# Side-chain recognition at a peptidase C39 domain

A proline sits in a short loop between two strands of the target, a bacterial Peptidase C39 domain-containing protein. Around it gather side chains from a 92-residue helical minibinder.

Target sequence: MREIKYIKQPTKYLCGQACVAMIANVPVDDVIQVMHNDKGTGKKDIAKALEHYGITQAKTMTKADNSTPLPSVCILKVLLPKYSHWILYYYGKYYDPEFGLMDELYGRARIQSYLELFIDE

Starting binder: MNLEELTLEELRRFFFERYLGHEPEEDRADTAARMIEYVKREYAGGVAIQPSPDYRLYSAEELRLLIRAFERWEEEFEEEIRNQRHGRHRRR

This is the structural model for those sequences.
Amino acid sequence: MREIKYIKQPTKYLCGQACVAMIANVPVDDVIQVMHNDKGTGKKDIAKALEHYGITQAKTMTKADNSTPLPSVCILKVLLPKYSHWILYYYGKYYDPEFGLMDELYGRARIQSYLELFIDE
Amino acid sequence: MNLEELTLEELRRFFFERYLGHEPEEDRADTAARMIEYVKREYAGGVAIQPSPDYRLYSAEELRLLIRAFERWEEEFEEEIRNQRHGRHRRR
């Protein structure tokens, strides 16, 4: 199990890019260039960047809720009342690009789905 | 910002840029719907907001209500997160 270095998103709306940056161990600006997107990201943007960095991923998002057991490594799509958000989940920890590294998801968030990642170490 | 001084077009642009414009296009309708449901639940008082996937159909009154409600929501949420990260609980 390799160590993930936490990366805070440099500005608002870059949560998808930051999740990829953390799992790929690259600067957020590199991910922005790969995606050709410096704003909010969809699953297709994230998948494109993961493929570029050689990170194996599930074919589709898996539906989930806050009670669903999560795989050891995944990128969560989380819904808040006024926006959707991406969080990296890695062996029990939530790497939230906006709010920091946490042991628990905050109570106002609703998990909608996740993209499982397959990391060898 | 004095929302009463903004025209309808200014309110639409502010709402879009602040809450929807940075979302991927496929998520915008669902996000707007969640905002409406939140306001109906938390700030109930007979707010007559018509469900619509298209924010351009909201009235100026509806846009002002949504903007004010979510400015308050943002302040409360940021405080809640700050307290959680430092092991503090929100004041009750």
């Amino acid at each position: 199990m390799r160590e993930i270095k936490y990366i805070k998103q440099p500005t608002k709306y870059l949560c998808g890019q930051a999740c990829v940056a953390m799992i790929a161990n690259v600067p957020v600006d590199d991910v922005i260039q790969v995606m050709h997107n410096d704003k909010g990201t969809g699953k297709k943007d994230i998948a494109k960047a993961l493929e570029h960095y050689g990170i194996t991923q599930a074919k589709t998002m898996t539906k989930a809720d806050n009670s669903t057991p999560l795989p050891s490594v995944c990128i969560l799509k989380v819904l808040l009342p006024k926006y959707s958000h991406w969080i990296l989940y890695y062996y029990g920890k939530y790497y939230d690009p906006e709010f920091g590294l946490m042991d628990e998801l905050y109570g106002r968030a609703r998990i909608q789905s996740y993209l499982e990642l397959f990391i060898d170490e | 910002m004095n929302l009463e001084e903004l025209t309808l077009e200014e309110l639409r642009r502010f709402f879009f840029e602040r809450y929807l414009g940075h979302e991927p296009e496929e998520d915008r309708a669902d996000t707007a719907a969640r905002m409406i449901e939140y306001v109906k639940r938390e700030y109930a008082g007979g707010v007559a907001i018509q469900p619509s996937p298209d924010y351009r159909l909201y009235s100026a009154e509806e846009l002002r209500l949504l903007i004010r409600a979510f400015e308050r929501w943002e302040e409360e949420f940021e405080e809640e997160i700050r307290n959680q990260r430092h092991g503090r609980h929100r004041r009750r």

All structures here are predicted, and every verdict on binding is computed from them rather than measured. Each trial makes one change to the incumbent, the best design so far.

## Trial 1: Y38A

The Y38A mutant should bind the target about as well as the starting design does. In helix 2, Y38 rests against the target's loop proline, P81. Alanine gives up that contact and only grazes target R110. The binder shifts, however, and its Y19 comes to lie against P81, which may compensate for the missing ring. The starting design remains the incumbent.

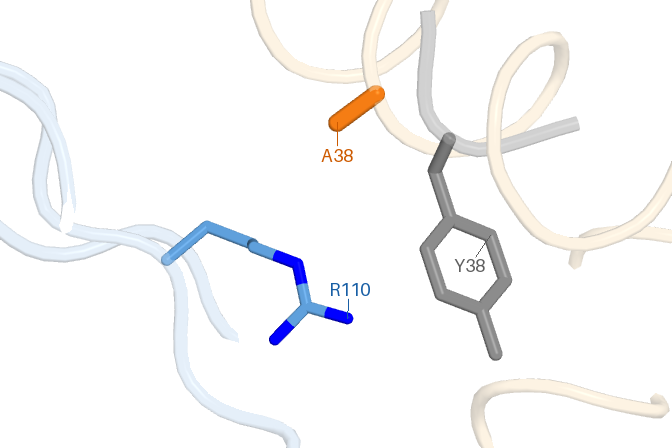
Y38A near target R110, with the old binder laid onto the new pose, the old side chain gray, the new one orange and the target residue blue. Throughout, dashed lines are the polar contacts of just the one model drawn; the text follows the consensus of the predictions, so the two can differ.

## Trial 2: H22L

Following H22L, the binder is predicted to bind more strongly. In the loop after helix 1, H22 leans on target Y13 and shares a backbone hydrogen bond with target G40. Leucine keeps Y13, loses the bond and adds target Y83. The pose also shifts, and binder D30 gains a hydrogen bond to target Q112, so the benefit may owe as much to repositioning as to leucine's nonpolar surface. H22L is carried forward.

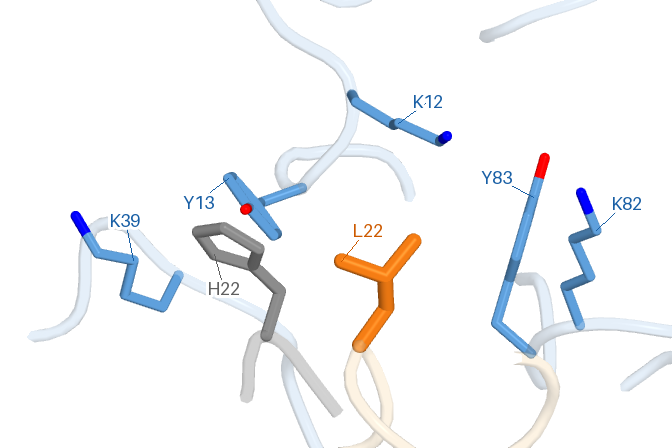
H22L with target K12, Y13, K39, K82 and Y83.

## Trial 3: E80K

Checked in silico, E80K looks like a large downgrade. In helix 3, E80 lies against target Y106 and hydrogen-bonds to the backbone of target G107 and R108. The variant cannot be placed reliably on the target, so its contacts are unknown. Lysine cannot accept hydrogen bonds as a carboxylate does, and its positive charge is probably unwelcome beside R108. The incumbent stands.

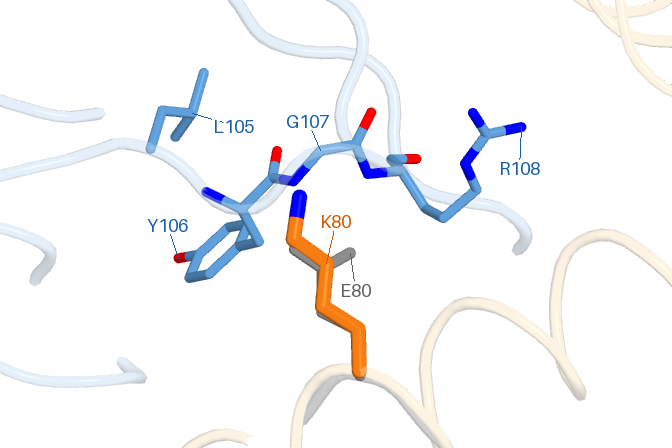
E80K laid onto the earlier design's pose, with target L105, Y106, G107 and R108.

## Trial 4: E23Q

With E23Q, the binder is expected to bind less readily. Its loop residue E23 hydrogen-bonds to the side chain and backbone of target S84. Glutamine preserves these bonds and adds packing against target Y83 and S84, while binder M35 loses touch with Y83. The contacts offer no clear explanation, though the missing negative charge may matter. E23 stays.

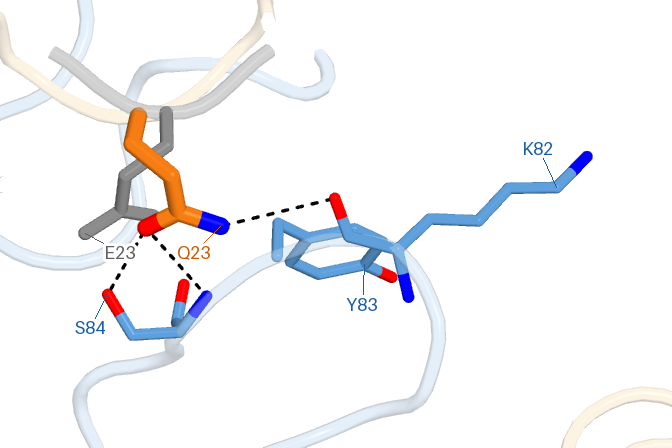
E23Q beside target K82, Y83 and S84.

## Trial 5: E74K

The E74K mutant should bind less avidly than the incumbent. From helix 3, E74 presses against target P81 and K82 and forms a salt bridge with the latter. Lysine retains the packing but turns a pair of opposite charges into a pair of like ones, the likely source of the loss. The change is dropped.

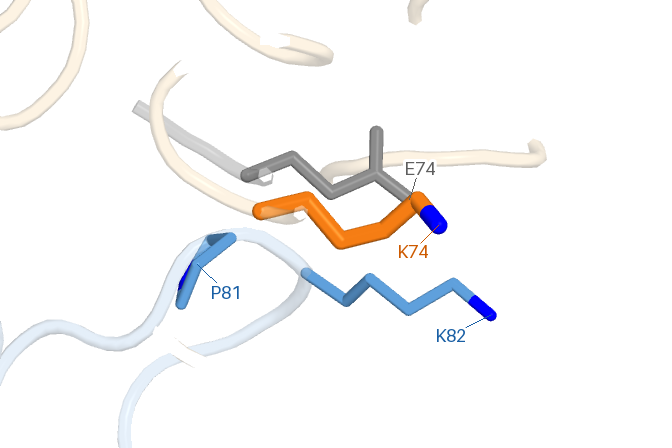
E74K with target P81 and K82.

## Trial 6: Q84R

Following Q84R, modelled binding is stronger. In helix 3, Q84 merely brushes target M102 and Y106. Arginine settles against Y106 and hydrogen-bonds to the backbone of target E104 and L105. Its greater reach and its guanidinium donors appear to suit the carbonyls of this loop, outweighing a lost hydrogen bond between binder Y43 and target R108. Q84R joins the incumbent.

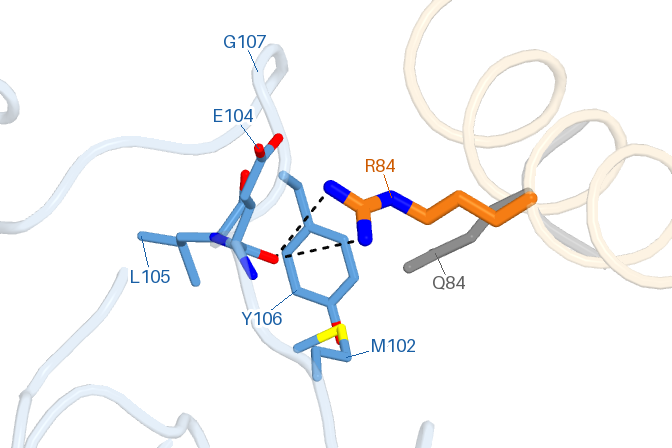
Q84R with target M102, E104, L105, Y106 and G107.

## Trial 7: D27Y

By computation, D27Y looks like a downgrade. In helix 2, D27 forms a salt bridge with K77 on a target strand. Tyrosine finds no lasting partner, and binder P24 slips off target T41. The larger side chain seems to surrender a useful charge pair for nothing in return, and D27 is retained.

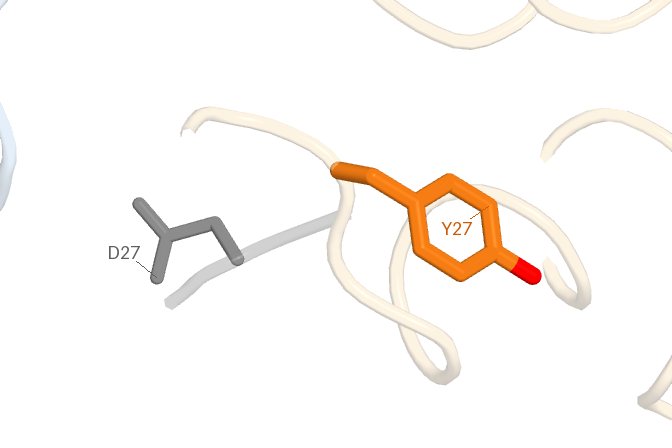
D27Y with the old binder laid onto the new pose and no target residue near enough to draw.

## Trial 8: E23S

Carrying E23S, the binder should bind less readily. In the current incumbent, E23 pairs with target K77 as well as hydrogen-bonding to target S84. The short serine only skims target K82, Y83 and S84. Since glutamine also fares worse, this position seems to need both glutamate's length and its charge. The incumbent is unchanged.

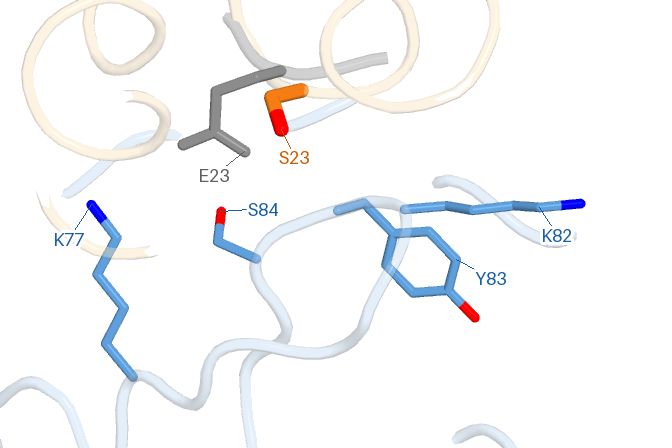
E23S with target K77, K82, Y83 and S84.

## Trial 9: F77I

The F77I mutant should bind far less avidly than the incumbent. From helix 3, F77 nestles among target L80, P81, F99, Y106 and R108. Isoleucine keeps P81 and R108 and picks up target A109, but no longer reaches L80, F99 or Y106.

Hydrophobicity alone is apparently insufficient, as a short, branched side chain cannot span this patch like a flat ring. New polar links from binder Y38 and E42 to target R108 do not rescue the variant, and F77 stays.

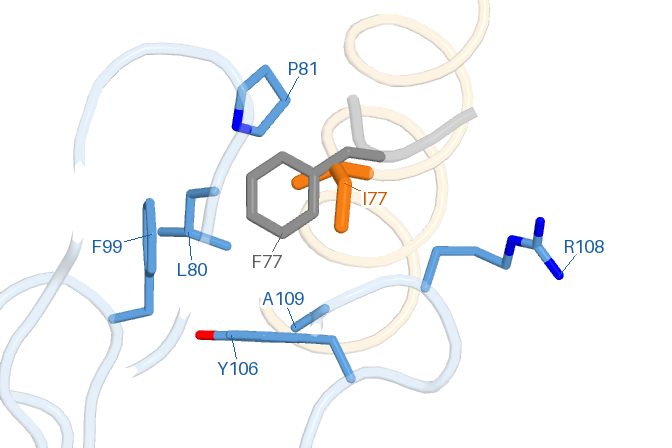
F77I among target L80, P81, F99, Y106, R108 and A109.

## Trial 10: M35K

Following M35K, the binder is predicted to hold the target more strongly. In helix 2, M35 touches target L79 and Y83. Lysine still lies along L79 and now hydrogen-bonds to the backbone of target L80 and P81. A hydrocarbon stem with a donor at its tip plausibly suits a nonpolar surface edged by carbonyls.

Other gains may contribute: binder R34 bonds to the backbone of target A64 and Q112, and binder Y43 regains target R108. Meanwhile the binder's loop sheds some contacts, including that of L22 with target Y13. M35K is carried forward.

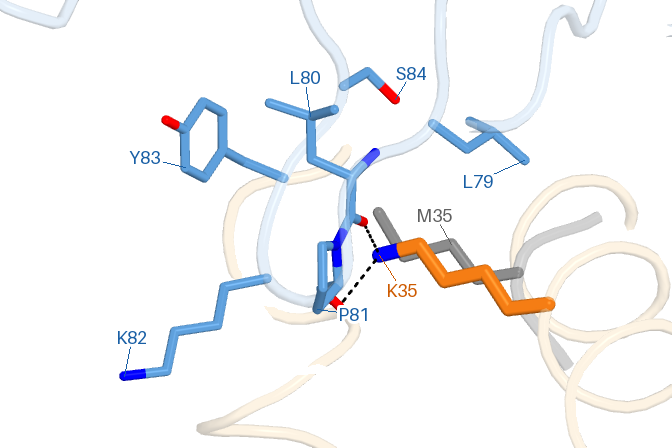
M35K beside the target segment from L79 to S84.

## Trial 11: R34E

In silico, R34E looks like an even trade. In helix 2, R34 lies against target L79 and Q112 and bonds to the backbone of target A64 and Q112. Glutamate instead forms salt bridges with target K63 and R110 and a hydrogen bond to the Q112 side chain, while binder D30 loses its own bond to Q112. Charge reversal is probably tolerated because either residue finds partners. The incumbent keeps R34.

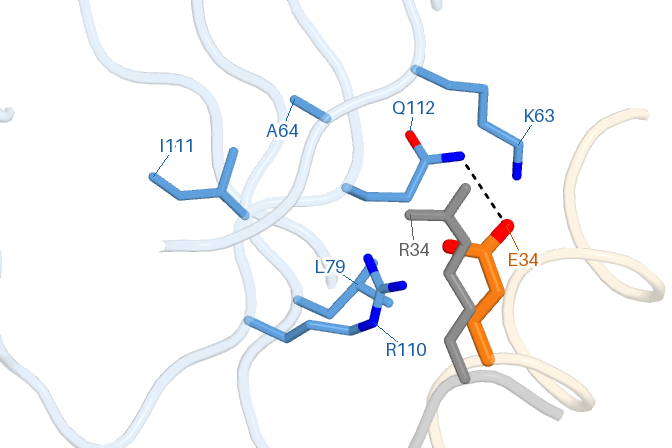
R34E with target K63, A64, L79, R110, I111 and Q112.

## Trial 12: L22S

With L22S, the binder is expected to bind much as before. Leucine's packing against target Y83 gives way to a hydrogen bond from serine to the backbone of target K82. Elsewhere, binder E37 gains a salt bridge to target R110 as binder E74 loses its bridge to K82. These exchanges seem to cancel, and L22 stays.

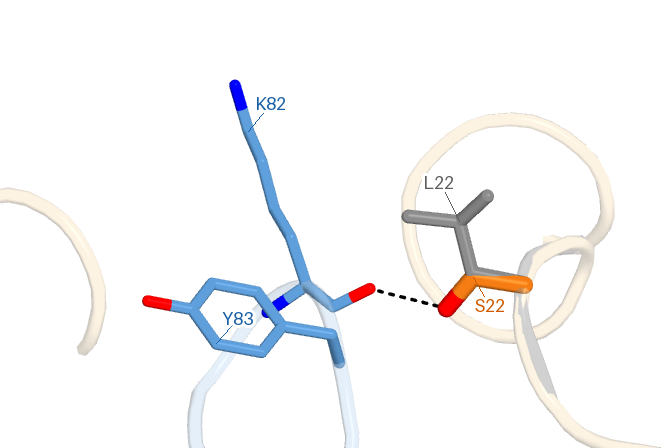
L22S beside target K82 and Y83.

## Trial 13: T31Y

The T31Y mutant should bind about as avidly as the incumbent. In helix 2, T31 scarcely reaches target L79 and S84, whereas tyrosine fits against these and target K77 and Q112. Yet binder E23 and D27 lose their salt bridges to K77, even as E23 gains contact with target Y83 and S84. The added packing appears to be paid for in charge pairing, and the change is not kept.

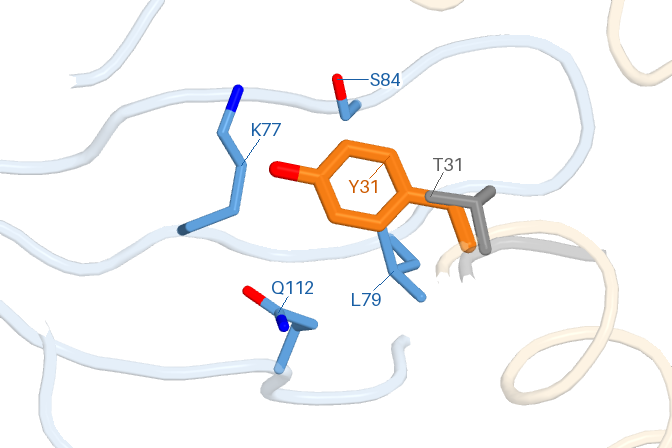
T31Y with target K77, L79, S84 and Q112.

## Trial 14: L22D

Following L22D, computed binding is about as strong as before. Aspartate abandons leucine's packing against target Y83 and makes only glancing contact with target K12, Y13, K82 and Y83. This suggests that the packing contributes little in the present design. The incumbent stands.

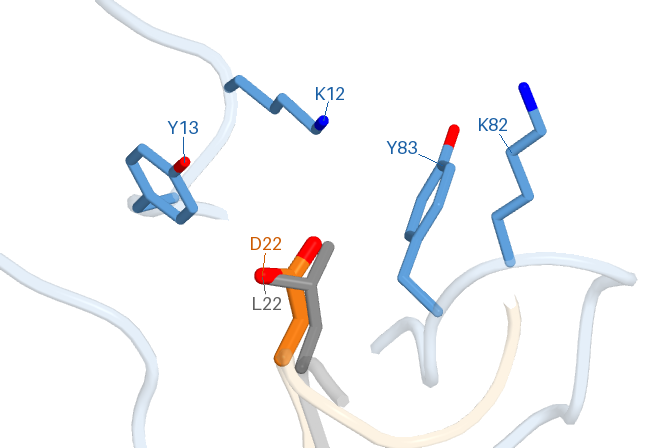
L22D with target K12, Y13, K82 and Y83.

## Trial 15: E76D

As modelled, E76D looks like a draw. In helix 3, E76 rests on target R108 and forms a salt bridge with it. The shorter aspartate stays in contact but loses the bridge. Either that pairing is worth little, or a new one between binder E37 and target R110 offsets it. E76 is retained.

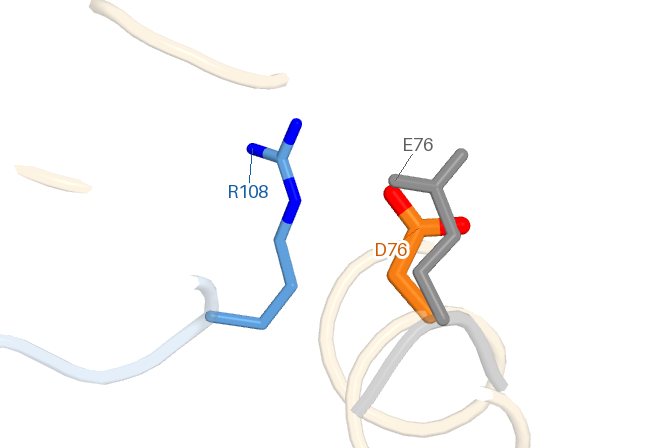
E76D beside target R108.

## Trial 16: L22Q

Bearing L22Q, the binder should bind about as readily as before. Glutamine lies against target Y83 as leucine does. Together with serine and aspartate, it suggests that this loop position has no particular need for a nonpolar side chain, at least once Q84R+M35K is present. L22 remains.

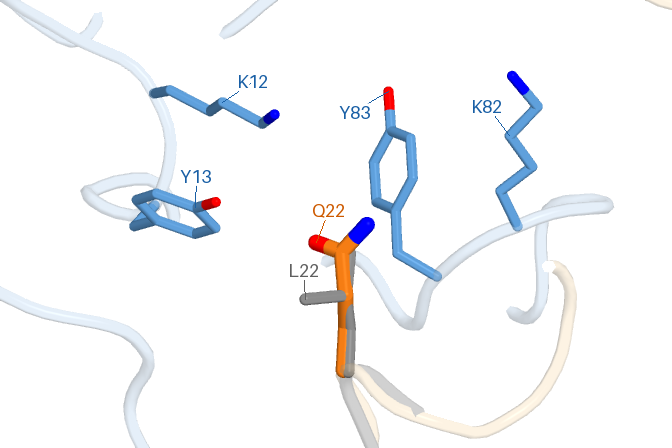
L22Q with target K12, Y13, K82 and Y83.

## The resulting design

The best design overall is H22L+M35K+Q84R, which is predicted with a confident interface and is expected to bind far better than the start.

Final binder: MNLEELTLEELRRFFFERYLGLEPEEDRADTAARKIEYVKREYAGGVAIQPSPDYRLYSAEELRLLIRAFERWEEEFEEEIRNRRHGRHRRR

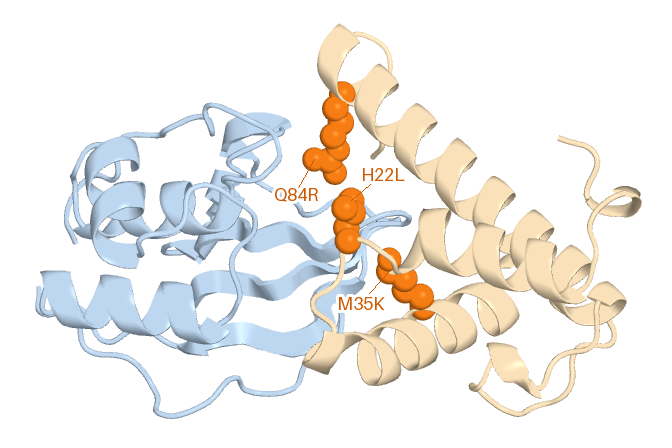
The whole final complex, with the target pale blue, the binder pale orange and the side chains that differ from the start as orange spheres.

## What this target asks of a binder

In helix 3, the predictions favor an aromatic ring at binder position 77, spanning target L80, P81, F99 and Y106, and a glutamate at 80 facing the backbone of target G107 and R108. The largest losses come from changes at these positions. Acidic side chains are also preferred opposite the target's lysines, with binder E23 and D27 meeting K77 and binder E74 meeting K82.

Long hydrogen-bond donors do well where target backbone is within reach: binder K35 beside target L80 and P81, and binder R84 beside target E104 and L105. At binder position 22, leucine outranks histidine, though serine, aspartate and glutamine match it in the later design. Binder positions 31, 34, 38 and 76 tolerate the changes tried.

The predictions argue against lysine at binder positions 74 or 80, against trading the ring at 77 for isoleucine, and against removing the negative charge at 23 or 27.